Designing a nanobody against a bacterial DUF433 protein

The target is a bacterial DUF433 domain-containing protein, possibly one domain of a longer chain. The site lies mainly on helices, bordered by loops, and mixes aromatic, aliphatic and charged side chains.

Target sequence: MKSLDDHIEITSGICSGKPRIAGRRITVAHIAIWHERMGKCADEIAAEYDLTLADVYAALAYYFDHREEIDQSIQESEEFVKAFRQQTFSKLAEKLQEKRGN

The binder is a 124-residue nanobody that starts as: QVQLVESGGGLVQPGGSLRLSCAASGFFIGDYLMNWVRQPPGKGLEWVSAIVMVTGKTYYADSVEGRFTIIRDNDKKMVYLQMTSLKTEDTAVYYCARVDLIERSFSGFFRKPEGQGTQVTVSS

Computed backbone of the complex, before any changes:
Amino acid sequence: MKSLDDHIEITSGICSGKPRIAGRRITVAHIAIWHERMGKCADEIAAEYDLTLADVYAALAYYFDHREEIDQSIQESEEFVKAFRQQTFSKLAEKLQEKRGN
Amino acid sequence: QVQLVESGGGLVQPGGSLRLSCAASGFFIGDYLMNWVRQPPGKGLEWVSAIVMVTGKTYYADSVEGRFTIIRDNDKKMVYLQMTSLKTEDTAVYYCARVDLIERSFSGFFRKPEGQGTQVTVSS
């Protein structure tokens, strides 16, 4: 009999140590975003990503027990995308202004 | 093994439309910010558009906003670029490229595209 904790793994070096579905690269944060922020029901998530309903509900239970930490991680990813866009724009500007070698 | 395969390019007249495709394999696309970049003739890489695969949030370079639409299909592991109102300055080789949002690293993003790219030529 599989315990609820068996659905979630935390492994140093995999997904940066973020909680994820056991044996998958799908994080608890992914499932929280799909369900809580995008309104996908558990059946839809399970079918779309080839997960069991037990996987999805275990991830949601884990999310609500660790909501502050996981919401902070989601915010950090959003800020990373913003930083990536700014750095991408700056690198293009620098390249266009680079002096040709003598 | 990671593969990104671009297709859908071609020759089109100014004002025309094309839809580019990026087929992804060998990785979980939901971890990524997927991007379109382009290399105009004789120039370096230029960022065009991006989509956060987990949320569907989109971003566009000023030069293409309103004309290009980036589209995801998680089920088919595809990203598309719908291009309309094409201009001669849109002529380039177009590549899809990925940024890992779990590892949060874009080192190497500007070195070399992972795929072969697809040529778009906008000419009268």
């Amino acid at each position: 009999m599989k315990s609820l904790d068996d659905h979630i793994e935390i492994t140093s070096g995999i997904c940066s140590g973020k909680p994820r579905i056991a044996g998958r690269r799908i994080t608890v944060a992914h499932i929280a975003i799909w369900h809580e922020r995008m309104g996908k029901c558990a059946d839809e998530i399970a079918a779309e990503y080839d997960l069991t309903l037990a996987d999805v509900y275990a991830a949601l239970a884990y999310y609500f027990d660790h909501r502050e930490e996981i919401d902070q991680s989601i915010q950090e990813s959003e800020e990373f995308v913003k930083a990536f866009r700014q750095q991408t724009f700056s690198k293009l500007a620098e390249k266009l202004q680079e002096k040709r070698g003598n | 093994q990671v593969q990104l395969v671009e297709s859908g390019g071609g020759l089109v007249q100014p004002g025309g439309s094309l839809r580019l495709s990026c087929a992804a394999s060998g990785f979980f696309i939901g971890d990524y910010l997927m991007n379109w970049v382009r290399q105009p003739p004789g120039k370096g890489l230029e960022w065009v558009s991006a989509i956060v695969m987990v949320t569907g949030k989109t971003y566009y370079a000023d030069s293409v906003e309103g004309r290009f639409t980036i589209i995801r299909d998680n089920d088919k592991k595809m990203v598309y670029l719908q291009m309309t109102s094409l201009k001669t300055e849109d002529t380039a080789v177009y590549y899809c490229a990925r940024v890992d949002l779990i590892e949060r690293s874009f080192s190497g993003f500007f070195r070399k595209p992972e795929g072969q790219g697809t040529q778009v030529t906008v000419s009268s």

All structures and outcomes here are computed predictions, untested by experiment. Numbering runs sequentially along each chain, with no antibody scheme. Each round alters the baseline, the best design so far, and its swaps are kept only if they improve on it.

Binder G30 makes a backbone hydrogen bond with target H30, and binder Y59 rests against target V81 and R85. In which direction, if any, does G30->L + Y59->D move binding?

Upward: predicted binding improves, and both swaps enter the baseline. L30 meets target W34, D59 forms a salt bridge with target R85, and binder V52 now reaches target V81. Either the hydrophobic contact or the charge pair could be responsible, and this round cannot separate them.

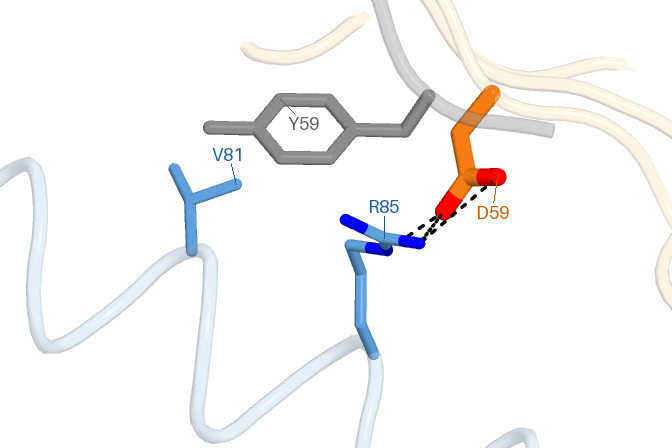
Y59->D beside target V81 and R85, with the old side chain gray, the new one orange and target residues blue. Each close-up shows one of several predicted models, with close polar atoms joined by dashes; the text goes by what most predictions agree on, which may be fewer bonds.

Binder F106 lies against target F80, A83, F84 and Q87. Is the F106->V variant a stronger binder than the baseline, or a weaker one?

Neither; it is predicted to bind about equally, so F106 stays. Valine touches only target F80 and F84, which suggests that the other contacts add little.

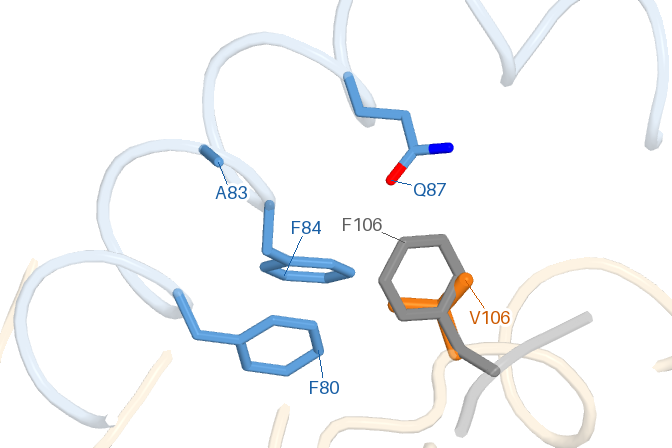
F106->V with target F80, A83, F84 and Q87.

Binder F109 contacts target F84. Does F109->Y hurt or help binding?

It hurts badly in the prediction and is dropped. The variant cannot be placed reliably on the target, so no contacts explain the loss. The added hydroxyl may be awkward to accommodate near a nonpolar surface.

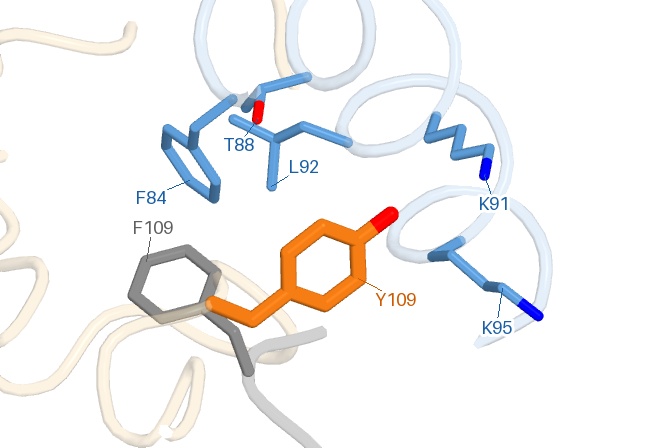
F109->Y with target F84, T88, K91, L92 and K95.

Binder T55 sits against target M38. Can T55->D be regarded as beneficial for engaging the target?

Yes, it is predicted to be beneficial, and it joins the baseline. D55 only grazes target I33 and M38, but binder K57 gains a salt bridge with target E78. The benefit may be indirect, through the positioning of this binder loop.

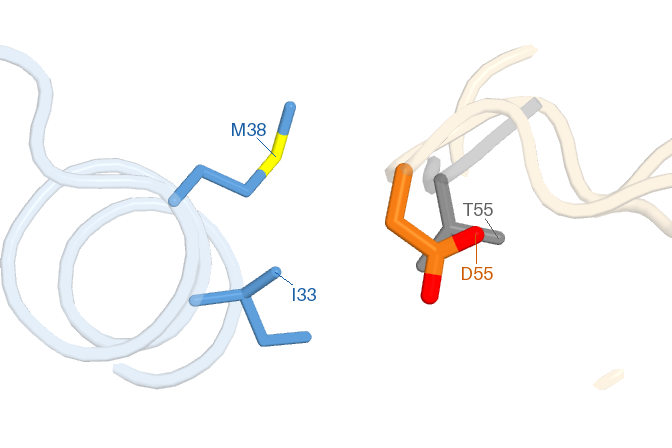
T55->D with target I33 and M38.

Binder L30 leans on target W34, while binder S107 has no lasting target contact. How would you describe the impact of L30->S + S107->Q?

Strongly negative, by the prediction, and neither swap is kept. S30 merely brushes target H30, W34 and Y49, and Q107 finds no steady partner. Binder D31 gains a salt bridge with target R25, but binder D75 nears the like-charged target E48. Lost leucine packing is a plausible cause, though the swaps are not tested separately.

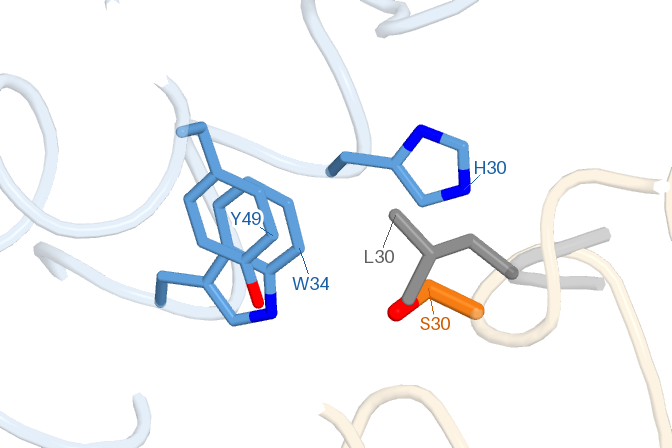
L30->S with target H30, W34 and Y49.

Binder V52 touches target V81. Which way, if at all, does V52->I shift binding?

No real shift is predicted, and valine stays. Isoleucine also touches target V81, and binder F110 picks up target K91, but the extra carbon apparently adds little.

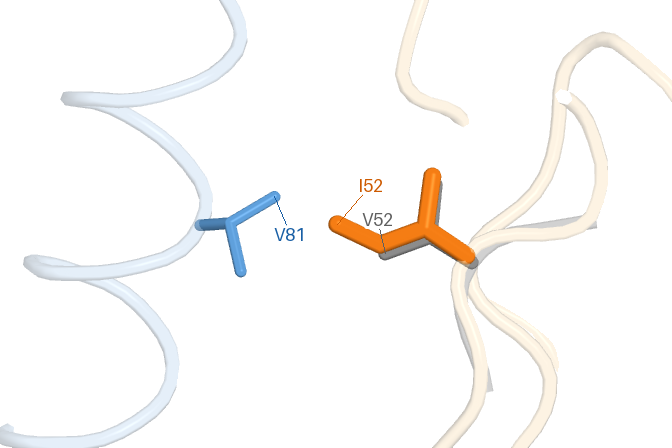
V52->I with target V81.

Binder D59 holds its salt bridge with target R85. Does the reversal D59->Y give a stronger binder or a weaker one?

Neither; modelled binding is about the same, and D59 remains. Tyrosine lies across target V81 and R85, seemingly making up for the charge pair with packing. This points to G30->L as the likelier source of the first round's gain.

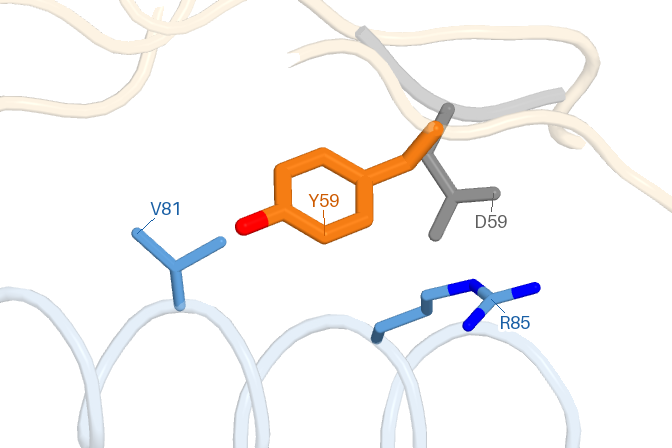
D59->Y with target V81 and R85.

Binder F109 still contacts target F84 in a baseline that now carries D55. Does F109->Y hurt or help here?

It hurts predicted binding, plainly though less severely than before, and is discarded. Y109 touches target F84 and T88 and hydrogen bonds to the latter. That bond may not repay the cost of stripping water from the hydroxyl.

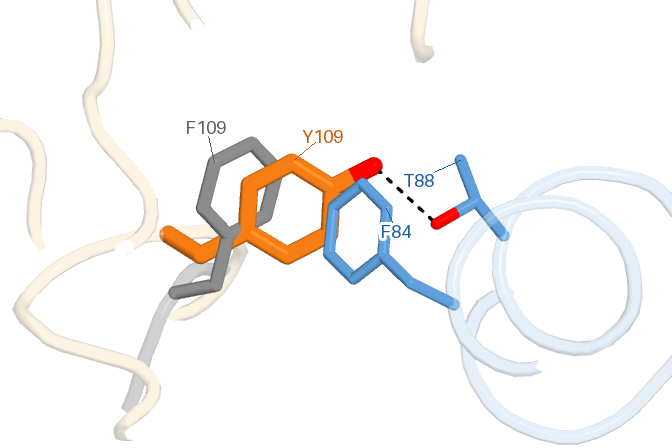
F109->Y with target F84 and T88.

Binder D59 pairs with target R85, and binder S105 skims target F80. Is D59->Y + S105->N beneficial?

No, it is computed to be inconsequential, and the baseline stands. Y59 again covers target V81 and R85, while N105 hardly reaches target F80, probably too peripheral a contact to matter.

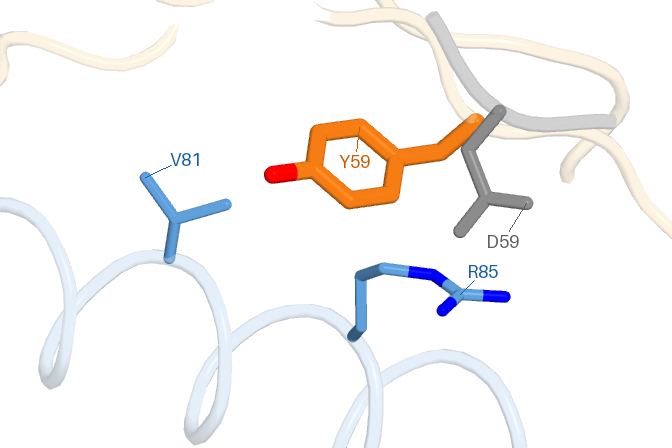
D59->Y with target V81 and R85.

Binder R104 hydrogen bonds to target S73 and S77, forms a salt bridge with target E76 and lies along target F80, but sits near the like-charged target K18. What impact does R104->N have?

A negative one in the prediction, so arginine stays. Asparagine retains the contacts with target S77 and F80 and loses those with S73 and E76. Arginine's reach and charge appear to outweigh any repulsion from target K18.

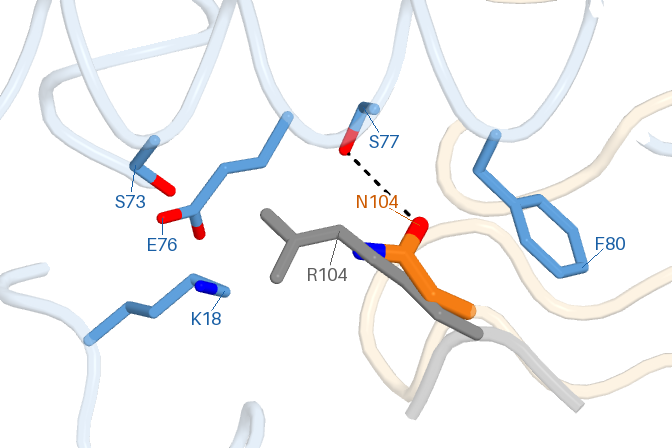
R104->N with target K18, S73, E76, S77 and F80.

Binder D55 makes only glancing contact with target I33 and M38. In which direction, if any, does D55->L move binding?

Sharply downward in the prediction, so D55 stays. Leucine settles against target M38, but the salt bridge from binder K57 to target E78 disappears. Threonine also packed there without that bridge, so aspartate may favor a loop arrangement that is worth more than direct packing.

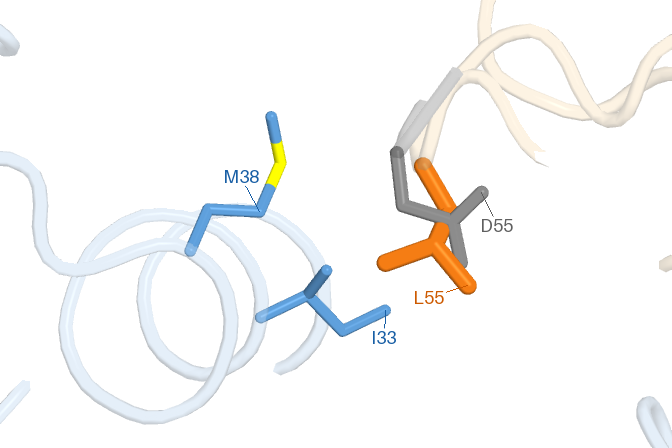
D55->L with target I33 and M38.

Binder R111 hydrogen bonds to the backbone of target G101. Is the R111->K variant a stronger binder or a weaker one?

Neither; it is expected to bind equivalently and is not adopted. Lysine has no steady target contact. The lost bond involves the very end of the target chain, which is probably too mobile to offer much.

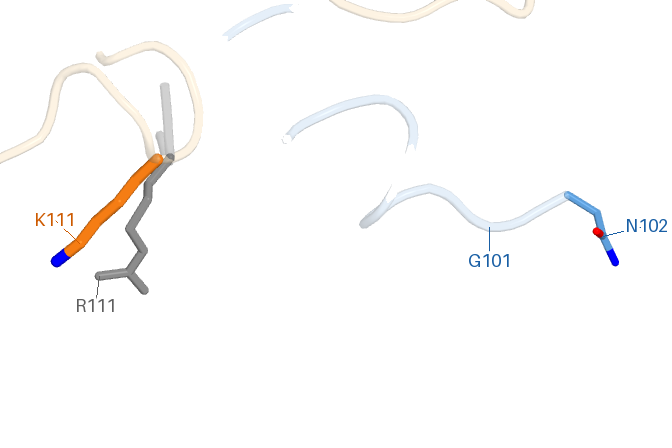
R111->K with target G101 and N102.

Binder F106 now touches target F80, F84, Q87 and Q97, while binder S107 has no stable partner. Does F106->V + S107->E hurt or help?

Neither, according to the prediction, and the baseline is unchanged. V106 keeps target F80 and F84, and E107 stays unengaged. This tolerance at binder position 107 hints that L30->S causes the loss in the fifth round.

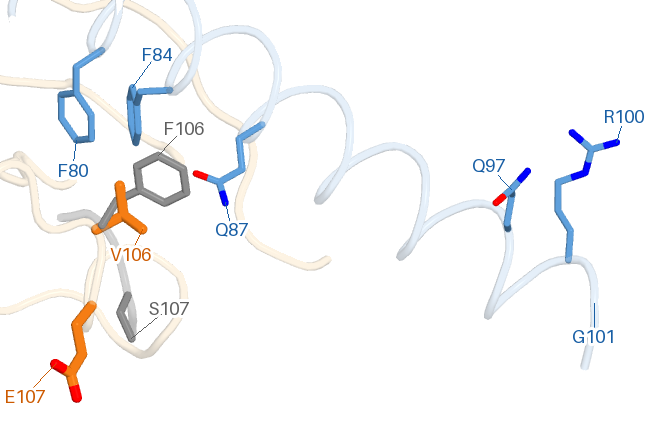
F106->V + S107->E with target F80, F84, Q87, Q97, R100 and G101.

Binder L30 rests on target W34, and binder N35 on target F84. Can L30->H + N35->Y be regarded as beneficial?

No, it is predicted to be highly detrimental and is set aside. The binder's new histidine touches target W34 and hydrogen bonds to target Y49, Y35 still meets target F84, and binder D75 approaches target E48. Polarity at position 30, bulk at 35, or both could be responsible.

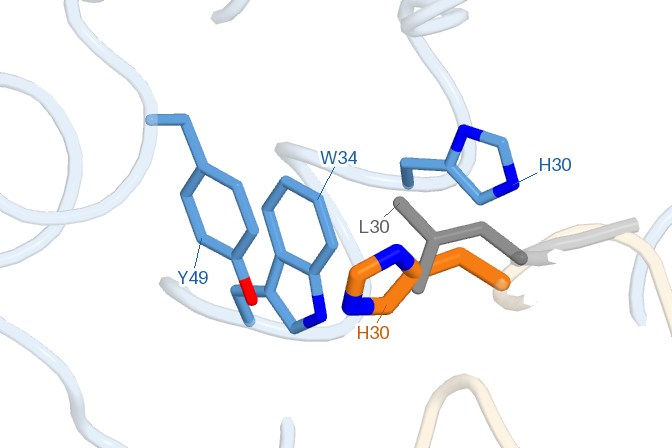
L30->H with target H30, W34 and Y49.

Binder L33 contacts target F84. How would you describe the impact of L33->Y?

Negligible, as modelled, so leucine stays. Tyrosine reaches both target V81 and F84, while binder Y60 loses a backbone hydrogen bond with target R85. The gain and the loss may cancel.

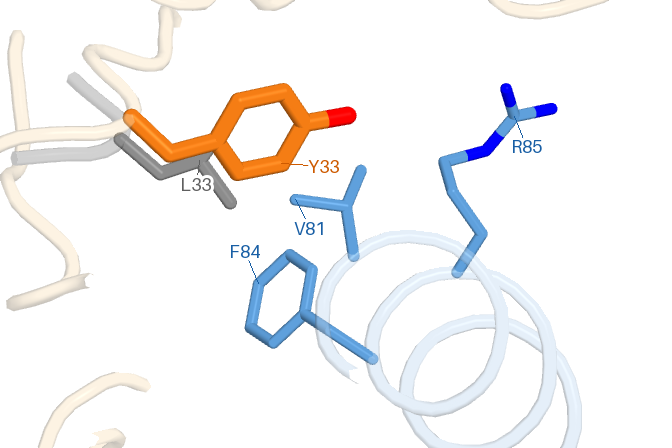
L33->Y with target V81, F84 and R85.

Binder F28 lies against target R25. Which way, if at all, does F28->N move binding?

Upward: computed binding improves, and N28 enters the baseline. It hydrogen bonds to the backbone of target R25, and binder L30 gains contact with target H30. A small polar group seems to suit this target loop better than a ring. Binder R104 also no longer lies close to target K18, while binder K57 loses its bridge to target E78, so that bridge is unlikely to be the whole explanation for D55.

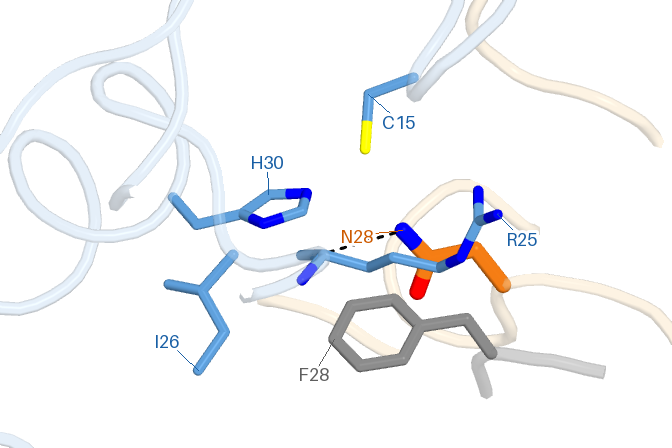
F28->N with target C15, R25, I26 and H30.

Binder L30 now nestles against target H30 and W34. Does L30->H alone give a stronger binder or a weaker one?

A far weaker one in the prediction, so leucine stays. Histidine touches the same two target residues, so contacts alone do not explain the drop. The target's rings likely prefer a nonpolar partner, which also fits the designs with glycine and serine here.

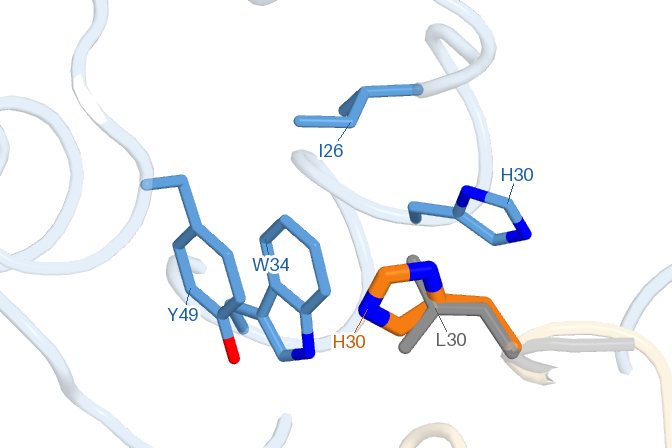
L30->H with target I26, H30, W34 and Y49.

Binder N35 touches target F84. Does N35->F hurt or help binding?

It hurts predicted binding and is not kept. F35 meets target F84, but binder F109 loses that residue, binder W47 loses target T88, and binder R104 loses a hydrogen bond to target S73. The larger ring probably crowds its neighbors, as tyrosine may also do.

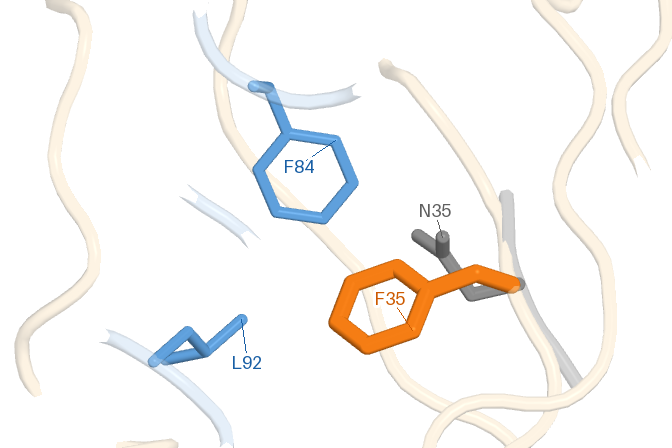
N35->F with target F84 and L92.

The best design carries F28->N + G30->L + T55->D + Y59->D. It is predicted to bind far better than the starting nanobody, with a confidently modelled interface.

Its sequence is: QVQLVESGGGLVQPGGSLRLSCAASGFNILDYLMNWVRQPPGKGLEWVSAIVMVDGKTDYADSVEGRFTIIRDNDKKMVYLQMTSLKTEDTAVYYCARVDLIERSFSGFFRKPEGQGTQVTVSS

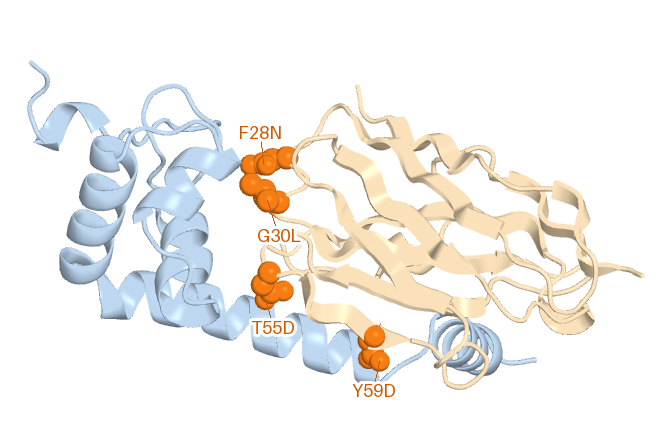
The whole final complex, with the target pale blue, the binder pale orange and side chains that differ from the start as orange spheres.

The predictions favor a largely hydrophobic cover over target F80, V81 and F84, supplied by binder L33, W47, V52, V99, L101, F106 and F109, with a compact asparagine at 35. Beside it, they favor arginine at binder position 104, long enough to reach target S73, E76 and S77. Around target H30 and W34, where binder V54 also sits, they favor leucine at binder position 30, with asparagine at 28 for the backbone of target R25 and aspartate at 55 near target M38.

Binder positions 33, 52, 59, 105, 106 and 111 accept the alternatives tried with little predicted change. The swaps to avoid are polar residues at 30, large rings at 35, leucine at 55, a short neutral side chain at 104 and an added hydroxyl at 109, even where they bring a new contact or hydrogen bond.